# Swapping side chains on a minibinder for a pentapeptide repeat protein

The target is a pentapeptide repeat-containing protein from Rhodococcus jostii: MCDPLHRYRARRCSGPLRSSGRVHTPAEFTTHADCAFSTRPKVDLHNRIMNDINLTGSDLSGANLSNSFLIRARLSSAESADTNINLAGADLTSAELFGAGLTGANLTNANLNHASLHQSKMARANLTGANLTGANLTNSDLTGANLTGANLTGADLTGATWTDGRICAVGPLGNCW

The starting binder has 63 residues: MTKYEKLVELVEKLYPDFDPEDLREYREFVRSLPNDDEENNEKRVKKFFKILGVDVDELLKLA

Predicted complex (target, then binder):
């Protein structure tokens, strides 16, 4: 567990990853863990249970989080510059992704229902089949993103940069003004 | 008690070697399920156990 009083150095996300029939996560990457500002590029955390994890400000460039549970995870200001962060099939329901760096991310079939993606950077992200119902996408960057088959019902796109570079005004889904 | 909470009783009975730490994590997971997303909650529970190497599809029909 990360130090709640900040008197100790944060624990590193380390430890063996297993493919046996049991989920094994690094000590720092578990449900409710506080691992803000961790640096773990290219870490393999696929098929993990990490609900309510705090990854605020963490560098997850190139990490594999595919098919993981990240319900209500805090990923605000997480960085994935130069990245192919893999979130395919991840469950990010109600996750906090304020200002998250997701440029080029794989979000294929991810569940982002009611996620907060305010000011997130998703240029060229693959959002094919993603569930974005009720998501807060205000002021996000979706330039060049692939939204084929994505569900944006109830999403707030106010001020977002749409896939073709247009700025979305206040308005309904799919008709960025 | 939801069927997902009842499922733990079936898993404990049928898989007596099931790791108690994983069951504690499952109980936390169920408490955290979105209340307004039942269509996906069954898929979430199935996926949780699939990550642990257990197929609960038939057990869910019994719960």
């Amino acid at each position: 567990m990360c130090d709640p009083l900040h008197r100790y150095r944060a624990r590193r996300c380390s430890g063996p990853l297993r493919s046996s029939g049991r989920v094994h996560t690094p000590a720092e990457f578990t449900t409710h863990a506080d691992c803000a500002f961790s640096t773990r590029p290219k870490v393999d955390l696929h098929n993990r249970i990490m609900n309510d994890i705090n990854l605020t400000g963490s560098d997850l460039s190139g990490a594999n989080l595919s098919n993981s549970f990240l319900i209500r995870a805090r990923l605000s200001s997480a960085e994935s510059a130069d990245t192919n962060i893999n979130l395919a099939g991840a469950d990010l329901t109600s996750a906090e992704l304020f200002g998250a760096g997701l440029t080029g991310a794989n979000l294929t079939n991810a569940n982002l229902n009611h996620a907060s993606l305010h000011q997130s950077k998703m240029a060229r992200a693959n959002l094919t089949g993603a569930n974005l119902t009720g998501a807060n996408l205000t002021n996000s960057d979706l330039t060049g993103a692939n939204l084929t088959g994505a569900n944006l019902t109830g999403a707030d796109l106010t001020g977002a940069t749409w896939t073709d570079g247009r700025i979305c005004a206040v308005g309904p889904l799919g008709n960025c003004w | 008690m939801t069927k997902y909470e009842k499922l733990v009783e079936l898993v404990e009975k049928l898989y007596p070697d099931f790791d108690p730490e994983d069951l504690r994590e499952y109980r936390e997971f169920v408490r955290s399920l979105p209340n307004d997303d039942e269509e996906n909650n069954e898929k979430r529970v199935k996926k949780f156990f699939k990550i642990l190497g257990v197929d609960v599809d038939e057990l869910l029909k019994l719960a």

The site lies in the target's loops. Target Ile49 and Phe69 offer a hydrophobic patch, surrounded by polar and charged residues that include Thr31, His32, Asn47, Asn67, Arg72, Asp91 and Thr93. The binder meets this surface with helices 2 and 3.

Every structure and every change in binding here is computed, not measured. Each round makes swaps in the parent sequence, the best binder so far, and is compared with it.

## Round 1: L52M and G53Y

Binder Leu52, in helix 3, and Gly53, in the following loop, make no lasting target contact. With L52M and G53Y in place, predicted binding is weaker than for the parent sequence. The variant cannot be placed reliably on the target. Losing a flexible glycine may strain the loop, but the two effects cannot be separated.

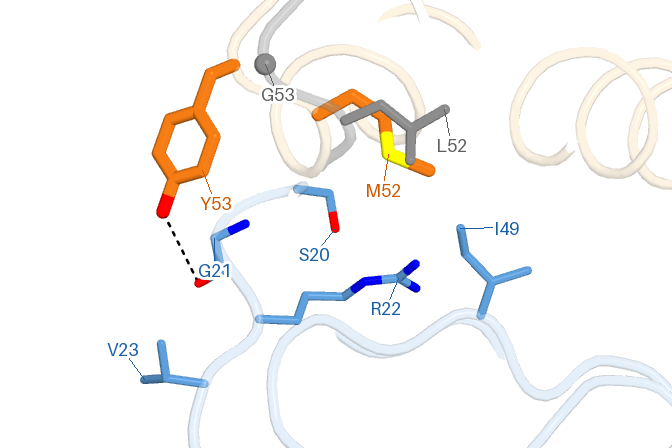
L52M and G53Y near target Gly21, Arg22 and Ile49, with old side chains gray, new ones orange and target residues blue. These views use one predicted model apiece and draw its polar contacts as dashes; the text counts only contacts that most of the models share.

## Round 2: F29H and L52I

Binder Phe29, in helix 2, rests against target Phe69, while Leu52 has no regular partner. In the event of F29H and L52I, affinity is predicted to decrease. No dependable binding arrangement emerges. Histidine is smaller and more polar than phenylalanine, so it may cover the target ring less well.

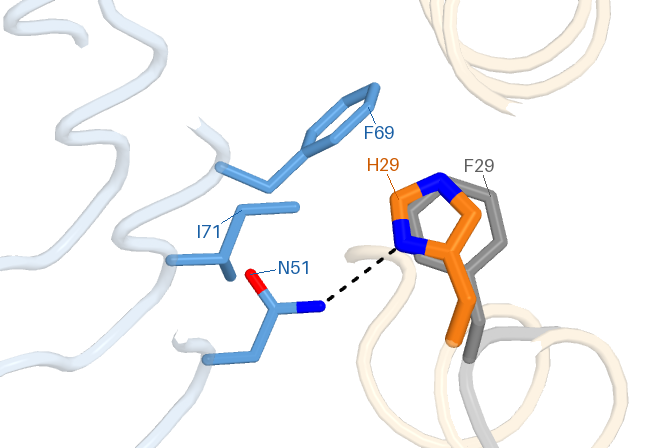
F29H with target Asn51, Phe69 and Ile71.

## Round 3: E21W, I51F and L52Q

Binder Ile51, in helix 3, nestles among target Asn47, Ile49 and Phe69; Glu21 and Leu52 lack steady contacts. Given E21W, I51F and L52Q, the model expects diminished binding. The binder's position becomes uncertain. A rigid ring may fit poorly where isoleucine sat, although either companion swap could contribute.

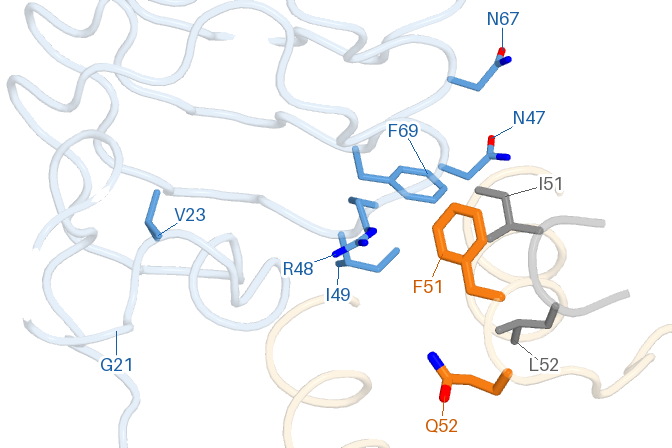
I51F and L52Q with target Asn47, Ile49 and Phe69.

## Round 4: R44H, K47R and F48L

All three positions are in helix 3. Binder Arg44 lies against target Phe69, forms a salt bridge with Asp91 and hydrogen-bonds to Thr93. Binder Lys47 touches target Asn67 and Phe69 and hydrogen-bonds to the backbone of Asn67 and Gly89. Binder Phe48 touches target Ile49.

If R44H, K47R and F48L are introduced, the computed verdict is impairment. The model finds no convincing complex, plausibly because several interactions are disturbed at once.

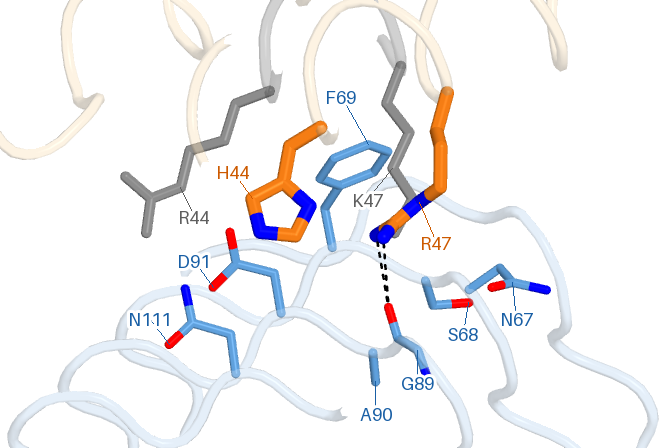
K47R and R44H with target Asn67, Phe69, Gly89 and Asp91.

## Round 5: R44M

Here only binder Arg44 changes, the partner of target Phe69, Asp91 and Thr93. The R44M variant is predicted to bind worse, and its placement is unreliable. Methionine keeps a long, flexible chain but has no charge or hydrogen-bond donor. This single swap suggests that arginine's guanidinium tip matters.

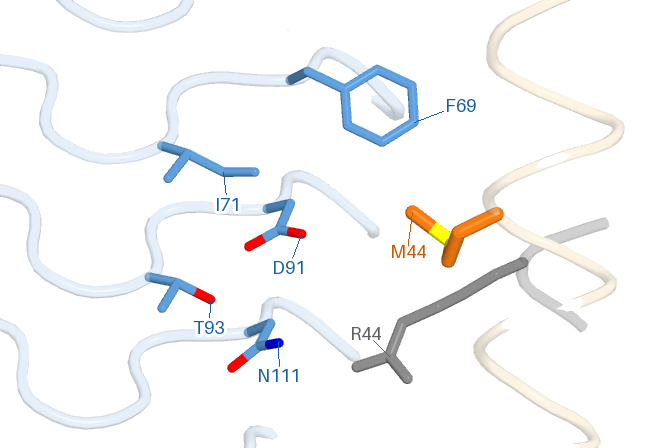
R44M with target Phe69, Asp91 and Thr93.

## Round 6: L62K

Binder Leu62, in helix 4, is away from the interface. With L62K in place, modelled binding is about the same as for the parent sequence. The lysine finds no partner either, though the binder shifts and its Glu25 settles against target Thr31. The parent sequence is retained.

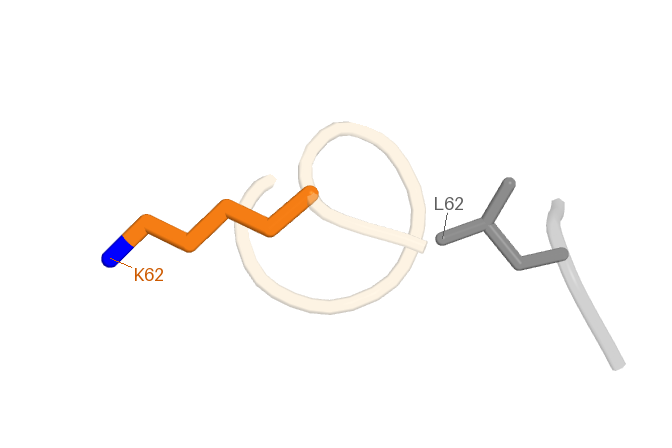
L62K, with the old binder laid onto the new pose and no target residue close enough to draw.

## Round 7: F18I

Binder Phe18 occupies a loop and makes no persistent target contact. In the event of F18I, predicted affinity stays roughly put. The variant's position on the target is uncertain, however, so this is weak evidence of tolerance. The swap is not kept.

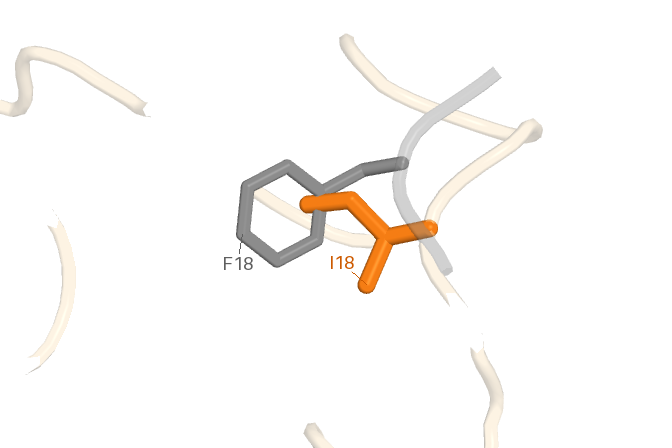
F18I, with no target residue close enough to draw.

## Round 8: I51L and L52V

Binder Ile51 touches target Asn47, Ile49 and Phe69, while Leu52 engages nothing consistently. Given I51L and L52V, the model expects poorer binding and cannot settle on an arrangement. Both swaps preserve hydrophobicity, so shape may matter: leucine branches farther from the backbone than isoleucine, and valine is less comfortable in a helix than leucine.

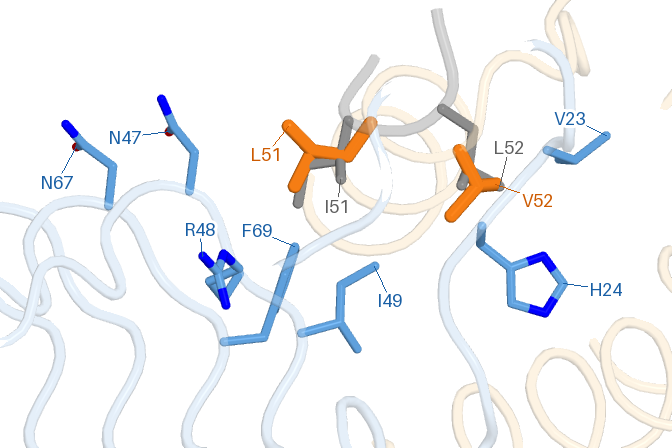
I51L and L52V with target Asn47, Ile49 and Phe69.

## Round 9: E28N, F48L and G53N

Binder Glu28, in helix 2, hydrogen-bonds to target His32. Binder Phe48 leans on target Ile49, and Gly53 has no partner. If E28N, F48L and G53N are introduced, the predicted verdict is impairment, with no trustworthy complex. Asparagine and leucine may reach their partners less well than the larger residues they replace.

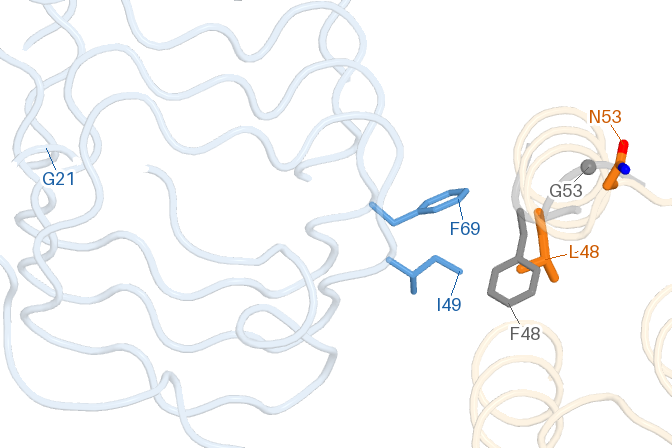
F48L and G53N with target Gly21, Ile49 and Phe69.

## Round 10: D22T and S32L

In helix 2, binder Ser32 hydrogen-bonds to target Arg72 through both backbone and side chain, whereas Asp22 has no steady contact. The D22T and S32L variant is predicted to bind worse. Its docking is uncertain. Leucine removes a hydroxyl and adds bulk beside a charged residue, a plausible cause that this pair does not isolate.

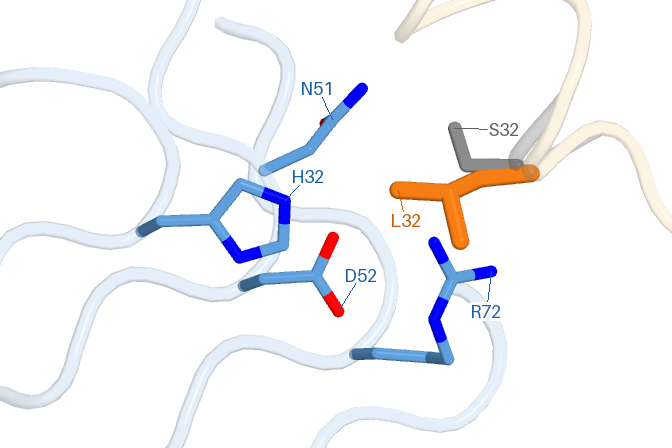
S32L near target His32, Asn51 and Arg72, with the variant laid onto the earlier design's pose.

## Round 11: E28M and R44K

Binder Glu28 pairs with target His32, and binder Arg44 with target Phe69, Asp91 and Thr93. With E28M and R44K in place, predicted binding is weaker. No clear binding mode appears. Lysine keeps the charge but lacks arginine's flat array of hydrogen-bond donors, and methionine cannot reproduce glutamate's polar contact. Either loss could be responsible.

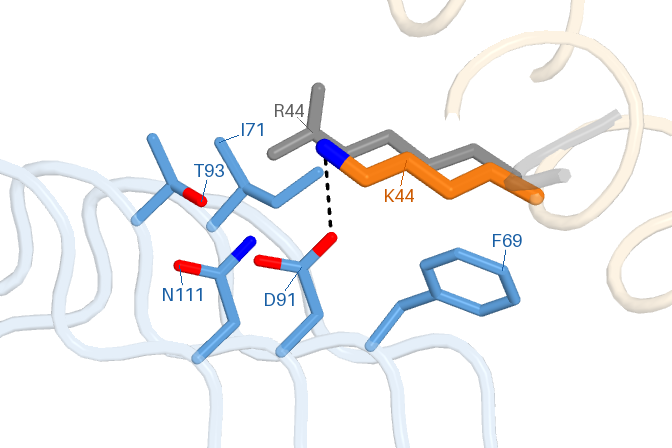
R44K with target Phe69, Asp91 and Thr93.

## Round 12: Y4F, F48M and L52Q

Binder Phe48 touches target Ile49, while Tyr4, in helix 1, and Leu52 have no lasting contacts. In the event of Y4F, F48M and L52Q, affinity is predicted to increase greatly. This variant becomes the parent sequence.

Binder Met48 reaches both target Ile49 and Phe69, Gln52 meets target Ile49, and Phe4 stays out of contact. The binder shifts, bringing its Pro34 against target Thr93 and losing the hydrogen bond from its Glu25 to target Thr31. Flexible methionine may mould itself to the hydrophobic patch, but the credit belongs to the three swaps together.

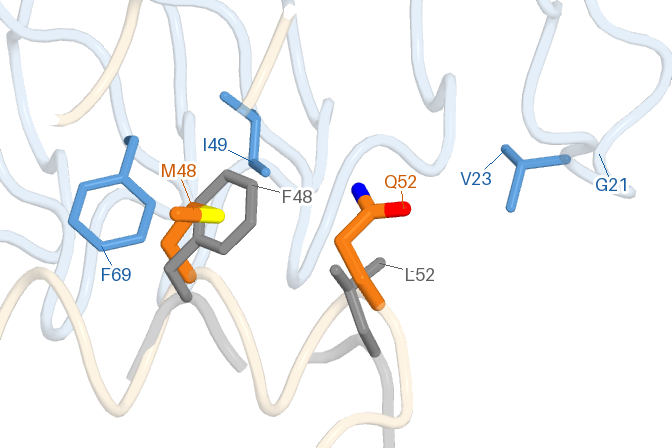
F48M and L52Q with target Val23, Ile49 and Phe69.

## Round 13: Y26A

Binder Tyr26, in helix 2, makes no steady target contact. Given Y26A, the model expects improved binding, and the swap is carried forward. Alanine makes no contact either, but the binder moves again. Removing a bulky ring may let the helices settle differently; direct contacts do not explain the gain.

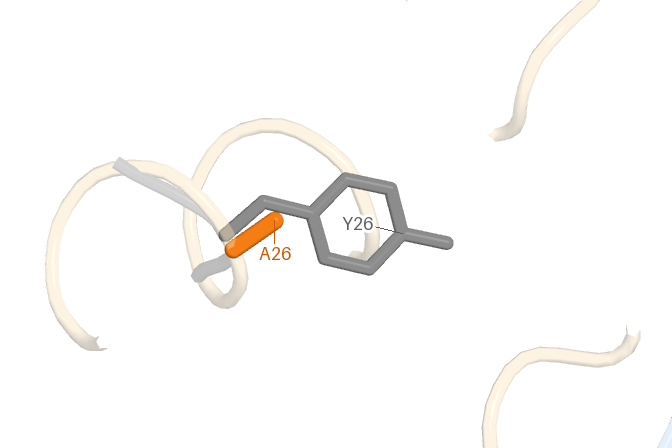
Y26A, with the old binder laid onto the new pose and no target residue close enough to draw.

## Round 14: T2S, E21D and M48F

In the current parent sequence, Met48 touches target Ile49, while Thr2 and Glu21 have no partners. If T2S, E21D and M48F are introduced, the computed verdict is impairment.

Binder Phe48 touches both target Ile49 and Phe69, and Ser2 and Asp21 touch nothing steadily. Reaching more of the patch therefore does not guarantee a better prediction. The result fits a preference for methionine, but aspartate could also weaken helix 2.

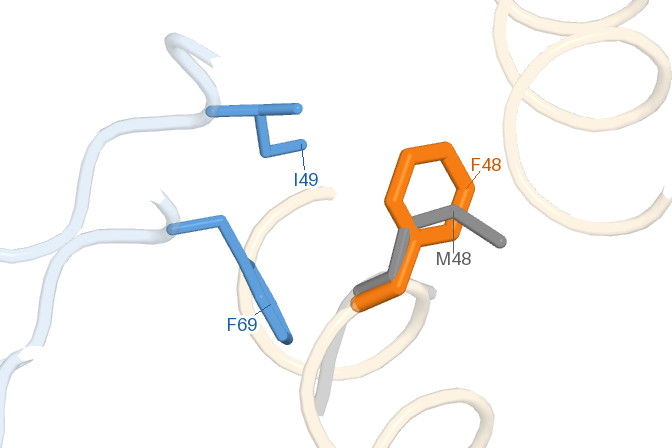
M48F with target Ile49 and Phe69.

## Round 15: E21Q, E25F and Q52W

Binder Glu25, in helix 2, now lies against target Ile49; Glu21 and Gln52 hold no steady contacts. The E21Q, E25F and Q52W variant is predicted to bind far worse. The model loses any well-defined placement. Two large rings may crowd the edge of the interface.

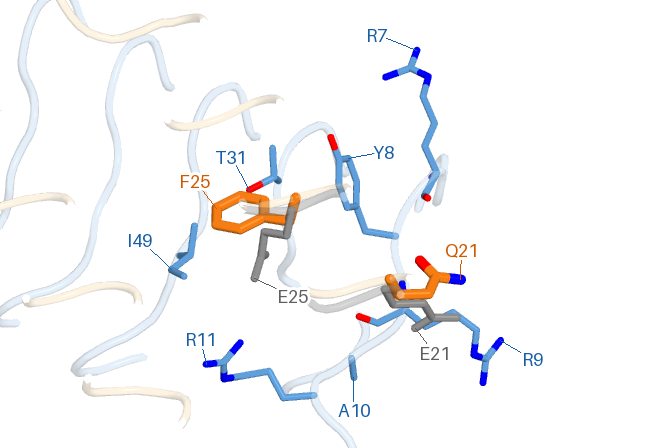
E25F and E21Q near target Arg7, Tyr8, Thr31 and Ile49, with the variant laid onto the earlier design's pose.

## Round 16: G53E

Binder Gly53 still has no partner in the target. With G53E in place, predicted binding is about the same. The glutamate only grazes target Arg22, while the binder shifts and its Asp22 forms a salt bridge with target Arg18. Such peripheral charge pairs may gain little over being surrounded by water. The parent sequence stays.

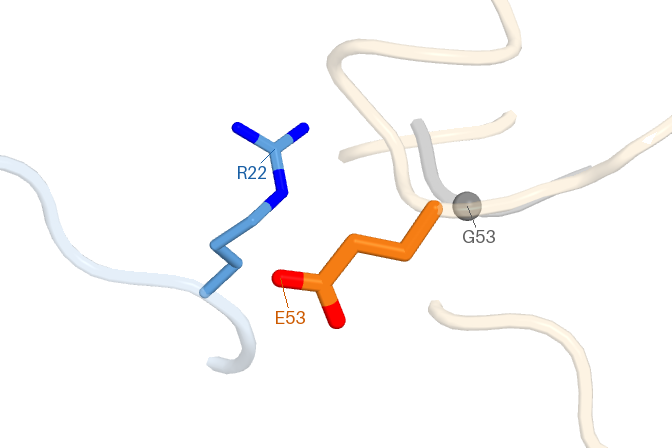
G53E with target Arg22.

## Round 17: L14K and F18I

Neither binder Leu14, in helix 1, nor loop residue Phe18 holds a target contact. In the event of L14K and F18I, affinity is predicted to increase, and both swaps are kept.

The new residues also stay off the target, but binder Met48 regains contact with target Phe69, suggesting an indirect adjustment. F18I alone made little difference in round 7, but that was in a different parent sequence, so L14K cannot take sole credit.

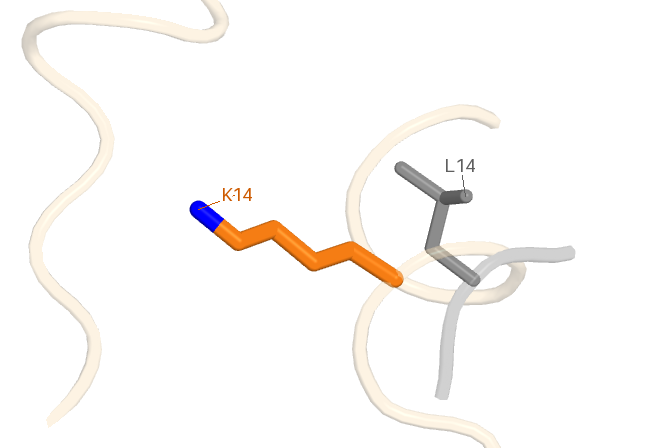
L14K, with no target residue close enough to draw.

## Round 18: R44N, K47W and I51H

Binder Arg44, Lys47 and Ile51 all touch target Phe69, and also engage target Asp91, Asn67 and Ile49, respectively. Given R44N, K47W and I51H, the model expects greatly diminished binding. No credible arrangement remains. Removing two positive charges and putting a polar ring on the hydrophobic patch probably disrupts the centre of the interface.

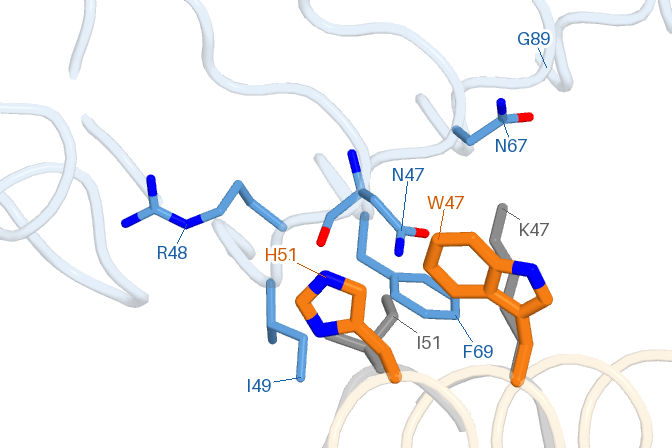
K47W and I51H near target Asn47, Ile49, Asn67 and Phe69, with the variant laid onto the earlier design's pose.

## The resulting design

The best design overall comes from round 17: MTKFEKLVELVEKKYPDIDPEDLREAREFVRSLPNDDEENNEKRVKKMFKIQGVDVDELLKLA

It carries Y4F, L14K, F18I, Y26A, F48M and L52Q. Its interface is modelled with confidence, and it is predicted to bind far better than the starting binder.

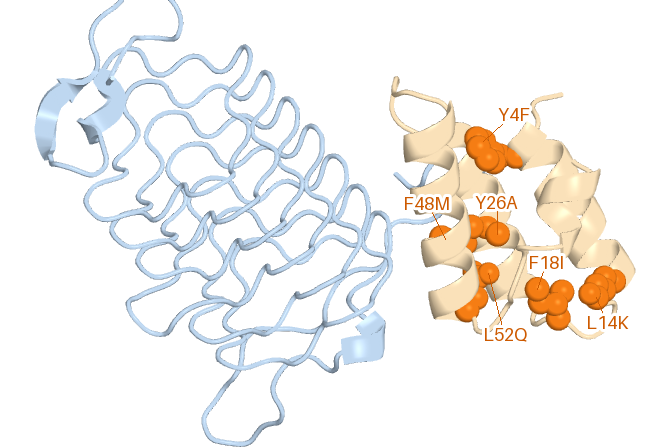
The whole final complex, with the target pale blue, the binder pale orange and side chains that differ from the start as orange spheres.

## What this target wants from a binder

The predictions favor hydrophobic cover for target Ile49 and Phe69, supplied by an aromatic Phe29, a flexible Met48 and a branched Ile51 on the binder. Binder Glu25 borders target Ile49, and binder Pro34 extends the contact to target Ile71 and Thr93.

Around that patch, they favor well-matched polar side chains. The best supported is binder Arg44, which reaches target Phe69, Asp91 and Thr93; every variant replacing it fares worse. Binder Lys47 bonds to the backbone of target Asn67, a long acidic Glu28 to target His32, and a small Ser32 to target Arg72. Evidence for these three comes from combined swaps, so it is less certain.

Positions off the interface also deserve attention, as the small Ala26 shows. The predictions argue against removing the arginine at binder position 44 and, more tentatively, against shortening the other polar partners or introducing rings at binder positions 25, 47, 51 and 52.